# Sequence changes at the interface of a minibinder for D,D-heptose 1,7-bisphosphate phosphatase

## The covered surface

The target was D,D-heptose 1,7-bisphosphate phosphatase from Bacteroidota, an enzyme of bacterial heptose synthesis. The binder, a 68-residue minibinder, covered a strand running from Ala97 to Cys101 and the helices on either side of it. One helix offered Glu74, His81, Asn82 and Ile85; the other offered Phe117, Lys121, Phe124 and Asp125. The surface was therefore mixed, with greasy and aromatic patches set among charged groups.

Target sequence: MIPAFLKQINNTWTLFLDRDGVINKQIIGGYVSTPEECEFLPGVLDSLVFFSSIFKRIIVITNQQGVGIGIMTEADLTIVHNHMIEVINKVGSNLDAIYYCTDRAETLDNCRKPSPFMAQKAIFDFPDIDLAKSIMVGDSLCDIEFGNNTGMKTIFTGSDYVDNQAASMADFKVKSLFELKTIIEKL

Starting binder sequence: MTLEELQERLSAAESPDEARALLEAILEEAGEKHGPPSSVRKDPEGRFVASFYFYEDGELSRYDFYDN

In the starting model, binder strand 1 lay along the target strand, with Val40 making a backbone hydrogen bond to Ile98. Phe48 covered Asn82, Ile85 and Glu86, while Tyr53, Leu60 and Arg62 faced the helix carrying Phe124 and Asp125. The effect of every swap was read from how a structure prediction model scored the interface; structures and outcomes alike were computed, not measured.

## The loop before strand 1, and the strand itself

The first variant, Pro36→Lys, came out ahead of the starting design in the prediction and became the running best. Position 36 sat in the loop leading into strand 1, and neither the old proline nor the new lysine held a steady contact with the target. The contacts therefore do not explain the gain.

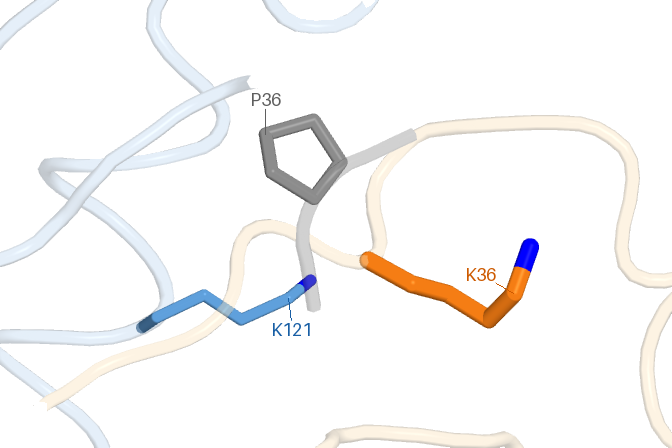
Close-up of Pro36→Lys near target Lys121, with the old side chain in gray, the new one in orange and the target residue in blue. Dashes in these pictures mark polar contacts in a single prediction; the description keeps to bonds found in a majority of the models.

One position along, Pro37→Asp came out far behind, and the running best kept its proline. Pro37 had rested against target Phe117. With aspartate, the model gave no confident placement of the binder, so no replacement contacts could be read. One inference is that a charged side chain was a poor substitute beside an aromatic ring.

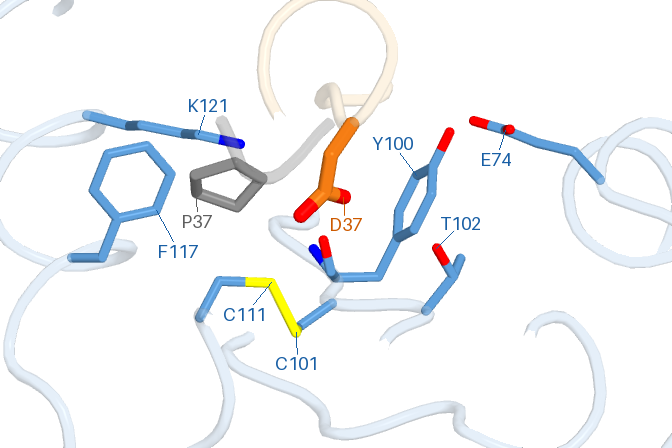
Close-up of Pro37→Asp, with target residues including Cys111, Phe117 and Lys121.

Pro37→Asp/Ser38→Ala/Val40→Tyr also fell far behind and was set aside. Before the swaps, Ser38 and Val40 made backbone hydrogen bonds to target Tyr100 and Ile98, and Ser38 also lay against Tyr100. The variant had no trustworthy pose, and the result cannot be divided among its three swaps.

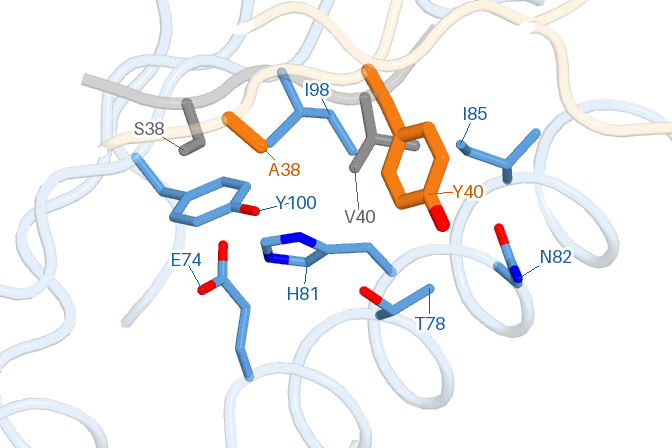
Close-up of Val40→Tyr and Ser38→Ala, with target residues including His81, Ile85, Ile98 and Tyr100.

Val40→Tyr by itself was likewise far behind in the prediction, leaving Val40 in the running best. Valine's listed contact was its backbone bond to Ile98, which any residue could in principle make. The larger aromatic ring may not have been accommodated in this sequence, but without a confident pose that remains a guess.

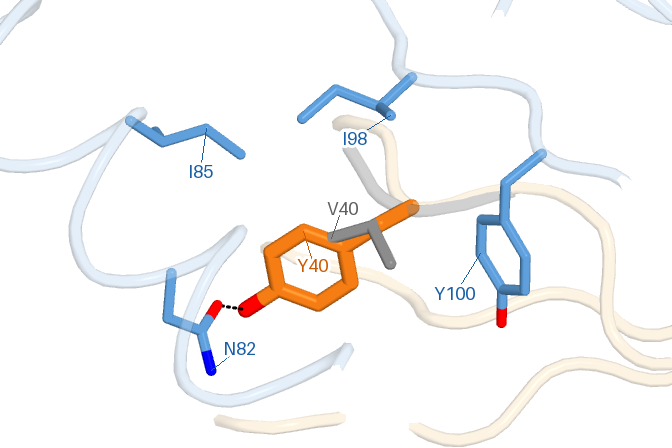
Close-up of Val40→Tyr, with target residues Asn82, Ile85, Ile98 and Tyr100.

## Helix 2 and the outer strands

Arg20→Tyr/Leu60→Gly/Asp67→Lys came out far behind and was not carried forward. Arg20, on helix 2, had no steady contact, and Asp67, in a loop near the end of the chain, only grazed Thr78 and Asn82. Leu60, on strand 3, covered Lys121 and Phe124. Glycine has no side chain to provide that cover, a plausible contributor to the loss, though the swaps were not separated.

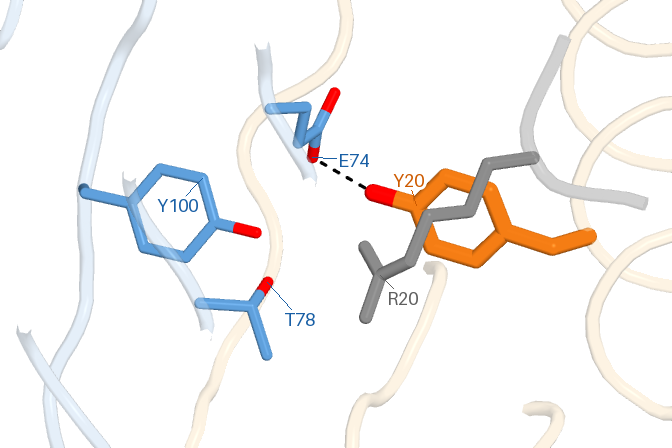
Close-up of Arg20→Tyr, with target residues Glu74, Thr78 and Tyr100.

The model also placed Tyr53→Gln/Arg62→Lys/Asp67→Lys far behind the running best, which stayed unchanged. Tyr53, on strand 2, had lain against Lys121, Phe124 and Asp125 and hydrogen-bonded to Asp125; Arg62, on strand 3, had formed a salt bridge with the same aspartate. Lysine kept the positive charge, so charge alone was evidently not enough to rescue the combination. No confident new contacts were available to show more.

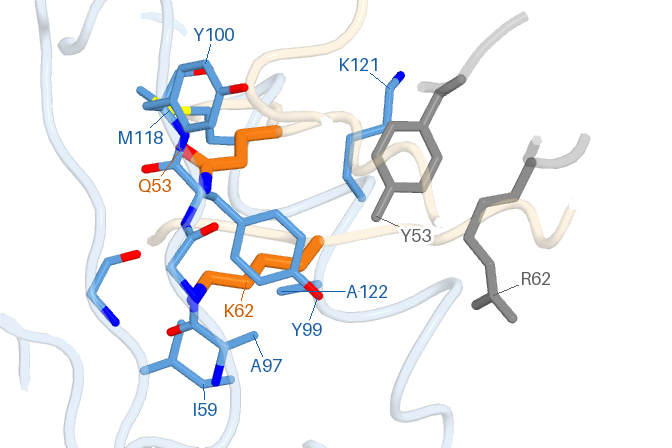
Close-up of Tyr53→Gln and Arg62→Lys, laid onto the earlier design's pose, with target residues including Tyr99, Met118 and Lys121.

Tyr53→Ser was a cleaner test of that position, and it too finished far behind; Tyr53 was retained. Serine keeps a hydroxyl but loses the aromatic ring. The likely cost was the broad contact with Lys121, Phe124 and Asp125, although the variant's own pose was too uncertain to confirm it.

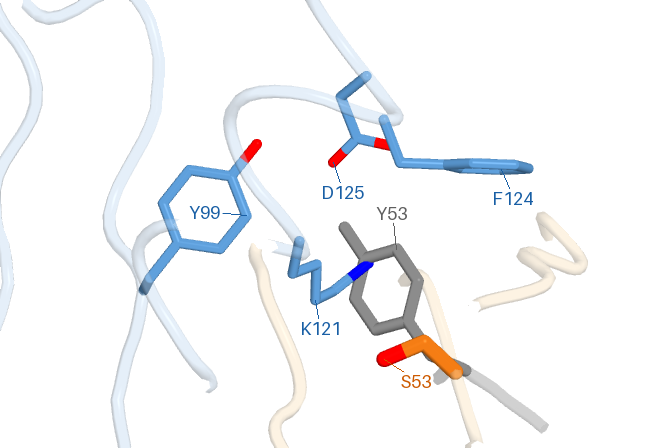
Close-up of Tyr53→Ser, with target residues Tyr99, Lys121, Phe124 and Asp125.

## The middle of strand 1

With Asp17→Glu/Lys36→Phe/Ser39→Ile, the prediction dropped far behind, and none of the swaps was kept. Asp17 and Lys36 had no steady target contacts at this stage, whereas Ser39 sat against Tyr99. No confident pose emerged, and this variant alone could not say which swap mattered.

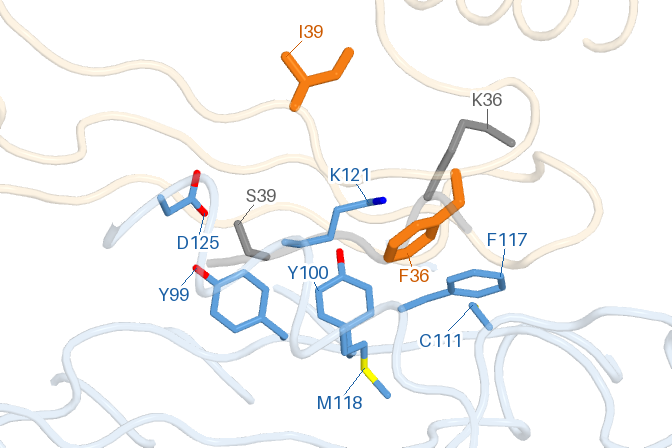
Close-up of Lys36→Phe and Ser39→Ile, laid onto the earlier design's pose, with target residues including Tyr99, Phe117 and Lys121.

Ser39→Val, tried alone, was again far behind, so serine stayed. This isolated the sensitivity of position 39: valine is bulkier and less polar than serine, and the spot beside Tyr99 may have little tolerance for that change. The interface was not confidently placed.

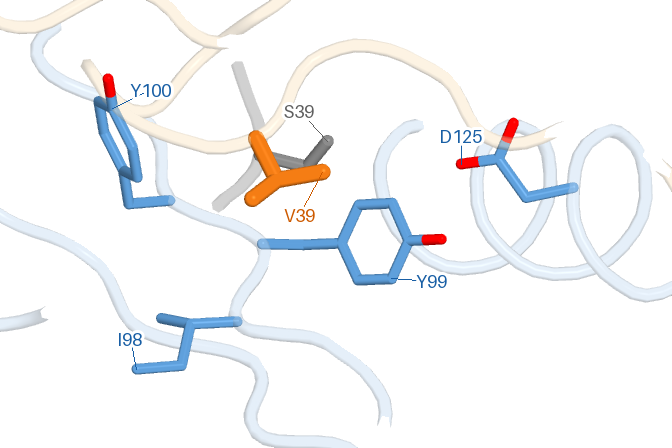
Close-up of Ser39→Val, laid onto the earlier design's pose, with target residues Ile98, Tyr99, Tyr100 and Asp125.

Pro37→Asp/Val40→Tyr/Asp67→Pro came out far ahead and became the new running best. Asp37 now formed a salt bridge with Lys121, hydrogen-bonded to the backbone of Met118 and touched Cys111 and Phe117. Tyr40 kept the backbone bond to Ile98 while its side chain reached Thr78, His81, Asn82 and Ile85. Pro67 made no steady contact, and Pro16 newly met Glu74, Ala75 and Thr78. Opposite charges at Asp37 and Lys121 plausibly helped. Yet each strand swap had failed alone, and both had failed alongside Ser38→Ala; the contacts do not show why this combination differed.

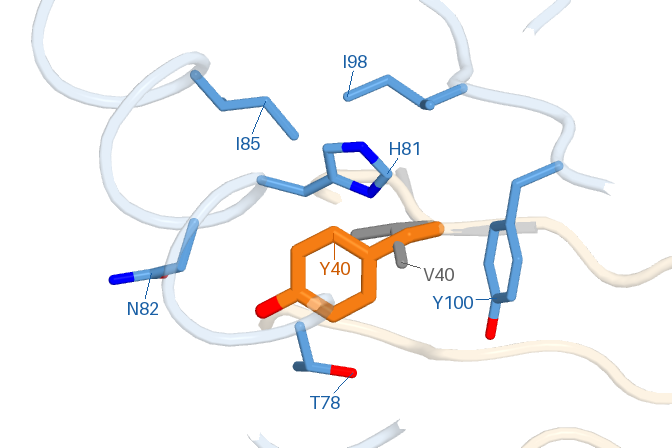
Close-up of Val40→Tyr, with target residues including Thr78, His81, Asn82 and Ile85.

Against that new reference, Tyr40→Ile/Arg41→Ile/Arg62→His was far behind and was dropped. The swaps put at risk Tyr40's wide contacts, Arg41's contact with Ala97 and Arg62's salt bridge with Asp125. Isoleucine is smaller than tyrosine and lacks its ring, one possible reason for the fall, but the three effects could not be separated.

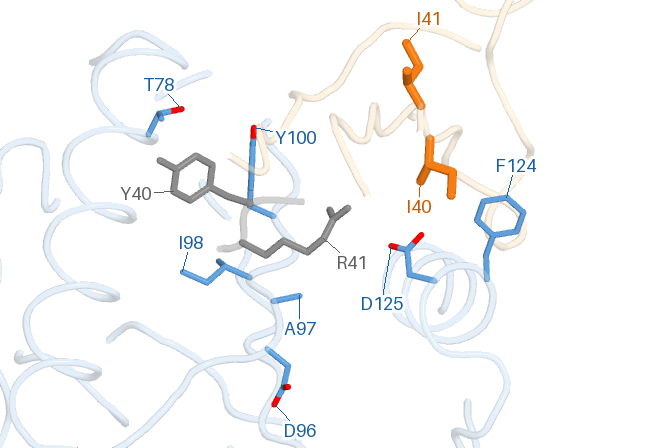
Close-up of Tyr40→Ile and Arg41→Ile, laid onto the earlier design's pose, with target residues including His81's neighbor Thr78, Ala97, Ile98 and Asp125.

## Helix 1, helix 2 and the approach to strand 1

Gln7→Ala/Glu29→Ala/Gly35→Thr/Ser38→Ala came out ahead, and all four swaps were carried forward. Positions 7 and 29, on helices 1 and 2, had no steady target contacts before or after. Thr35 lightly brushed Lys121. Ala38 preserved both the backbone hydrogen bond to Tyr100 and the contact with its side chain, which suggests that the serine hydroxyl was dispensable there. Phe52 gained a contact with Glu74, while Pro16 lost Thr78. No single swap can be credited.

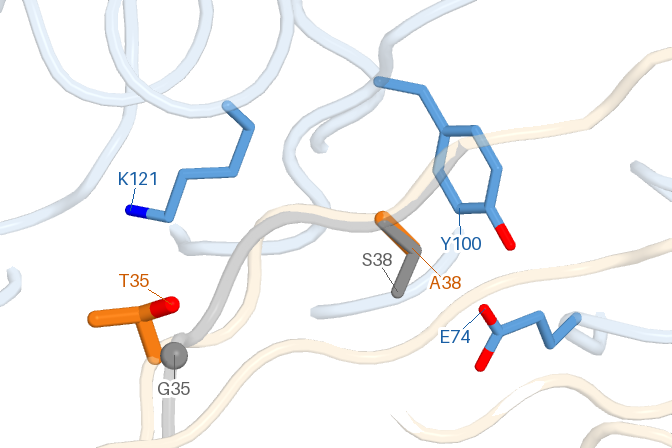
Close-up of Ser38→Ala and Gly35→Thr, with target residues Glu74, Tyr100 and Lys121.

## Strands 2 and 3 again

Phe52→Trp/Leu60→Met/Arg62→Ile trailed the running best by a wide margin and was rejected. Phe52 had touched Glu74, Leu60 had covered Lys121 and Phe124, and Arg62 had paired with Asp125. Isoleucine cannot carry the positive charge needed for that salt bridge, a likely part of the loss. The model did not settle on a confident pose.

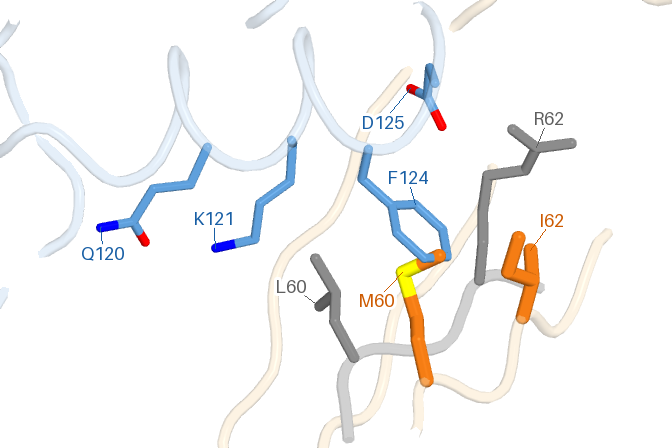
Close-up of Leu60→Met and Arg62→Ile, laid onto the earlier design's pose, with target residues Gln120, Lys121, Phe124 and Asp125.

## Strand 1 and its neighbors

Lys36→Pro/Asp37→Trp/Ser39→Ala/Tyr40→Leu came out far behind, so the running best was unchanged. Lys36, which by now touched Asp103, gave way to a proline with no steady contact. Trp37 still touched Cys111 and Lys121 but had no salt bridge. Ala39 remained against Tyr99. Leu40 kept His81 and the backbone bond to Ile98, but lost Thr78, Asn82 and Ile85. New contacts from Arg41 and Lys42 to Asp125 and Asp96 did not compensate. The smaller, nonaromatic leucine probably covered less surface, though the swaps acted together.

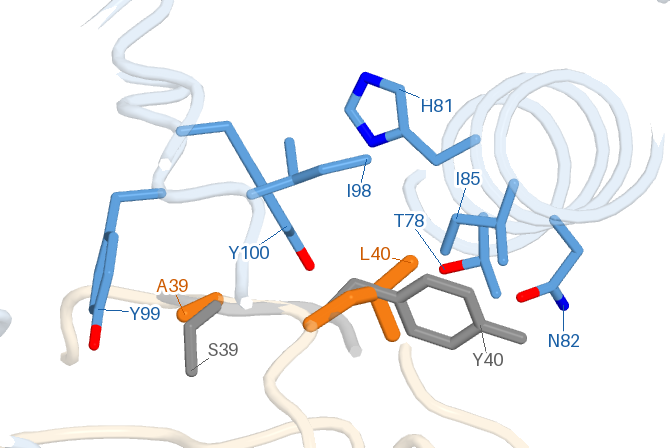
Close-up of Tyr40→Leu and Ser39→Ala, with target residues including His81, Asn82, Ile85 and Tyr99.

A similar pattern followed Asp17→Met/Asp37→Leu/Tyr40→Met/Phe48→Asn, again far behind and not kept. Met17 lost Asp17's hydrogen bonds to the backbone of Glu74 and Ala75. Leu37 kept its neighbors but not the salt bridge, Met40 retained only His81 and the Ile98 backbone bond, and Asn48 lost Phe48's contacts with Asn82 and Ile85. Replacing a large aromatic with a small polar side chain at position 48 plausibly weakened the greasy cover, but it was one change among several.

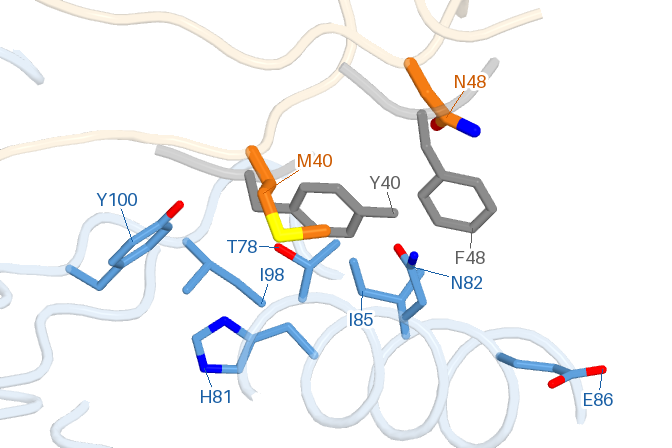
Close-up of Tyr40→Met and Phe48→Asn, with target residues including His81, Asn82, Ile85 and Ile98.

Asp37→Gln/Arg41→His/Tyr53→Ile was also far behind, and the running best stood. Glutamine is polar but uncharged, so it could not reproduce Asp37's salt bridge with Lys121. Isoleucine removed the hydroxyl and ring of Tyr53, which had met Lys121 and Asp125. Any of the three swaps may have contributed, and the pose was not confident.

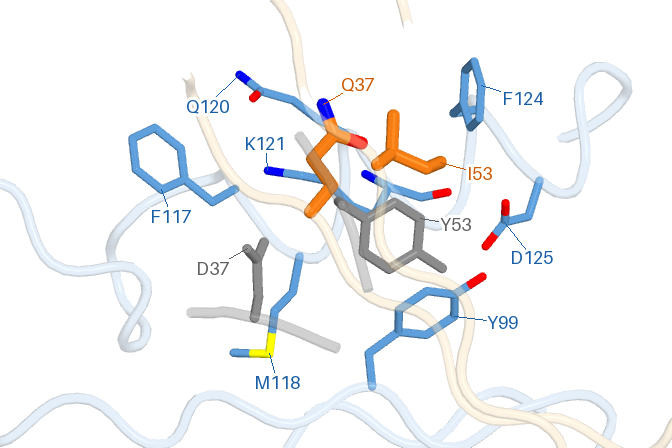
Close-up of Asp37→Gln and Tyr53→Ile, laid onto the earlier design's pose, with target residues including Met118, Lys121 and Asp125.

## The best design

The best design overall was the one formed by Gln7→Ala/Glu29→Ala/Gly35→Thr/Ser38→Ala on top of the earlier gains. It came out far ahead of the starting design in the prediction, with a confidently modelled interface.

Best binder sequence: MTLEELAERLSAAESPDEARALLEAILEAAGEKHTKDASYRKDPEGRFVASFYFYEDGELSRYDFYPN

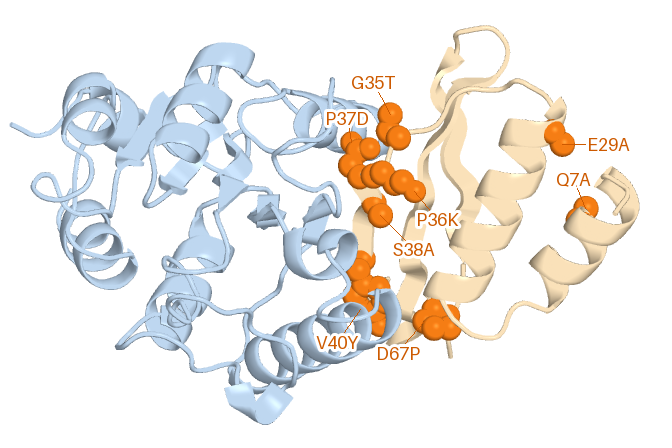
The whole final complex, with the target in pale blue, the binder in pale orange and the side chains that differ from the start as orange spheres.

## What this target wants from a binder

The predictions favor a strand 1 that pairs with the target strand through backbone hydrogen bonds to Ile98 and Tyr100. Within it, position 37 suits an aspartate facing Lys121, but only in the right company: alone, it failed. Position 40 suits a tyrosine spanning Thr78, His81, Asn82 and Ile85, with the same caution. Position 38 can be alanine, while position 39 is best left as serine, since valine alone failed there.

On the outer strands, Tyr53 is the best-supported anchor, because its replacement by serine alone was costly. Leu60 over Phe124, Arg62 paired with Asp125, and Phe48 over Ile85 look worth keeping, though their replacements were tested only in company. On helix 2, Asp17 and Arg20 offer polar contacts around Glu74, with equally tentative support.

The predictions advise against bulky greasy residues at position 39, loss of the ring at position 53, and uncharged replacements for Asp37 in the improved design. They also caution against judging a swap apart from its background, since changes that failed alone later formed part of a much better design.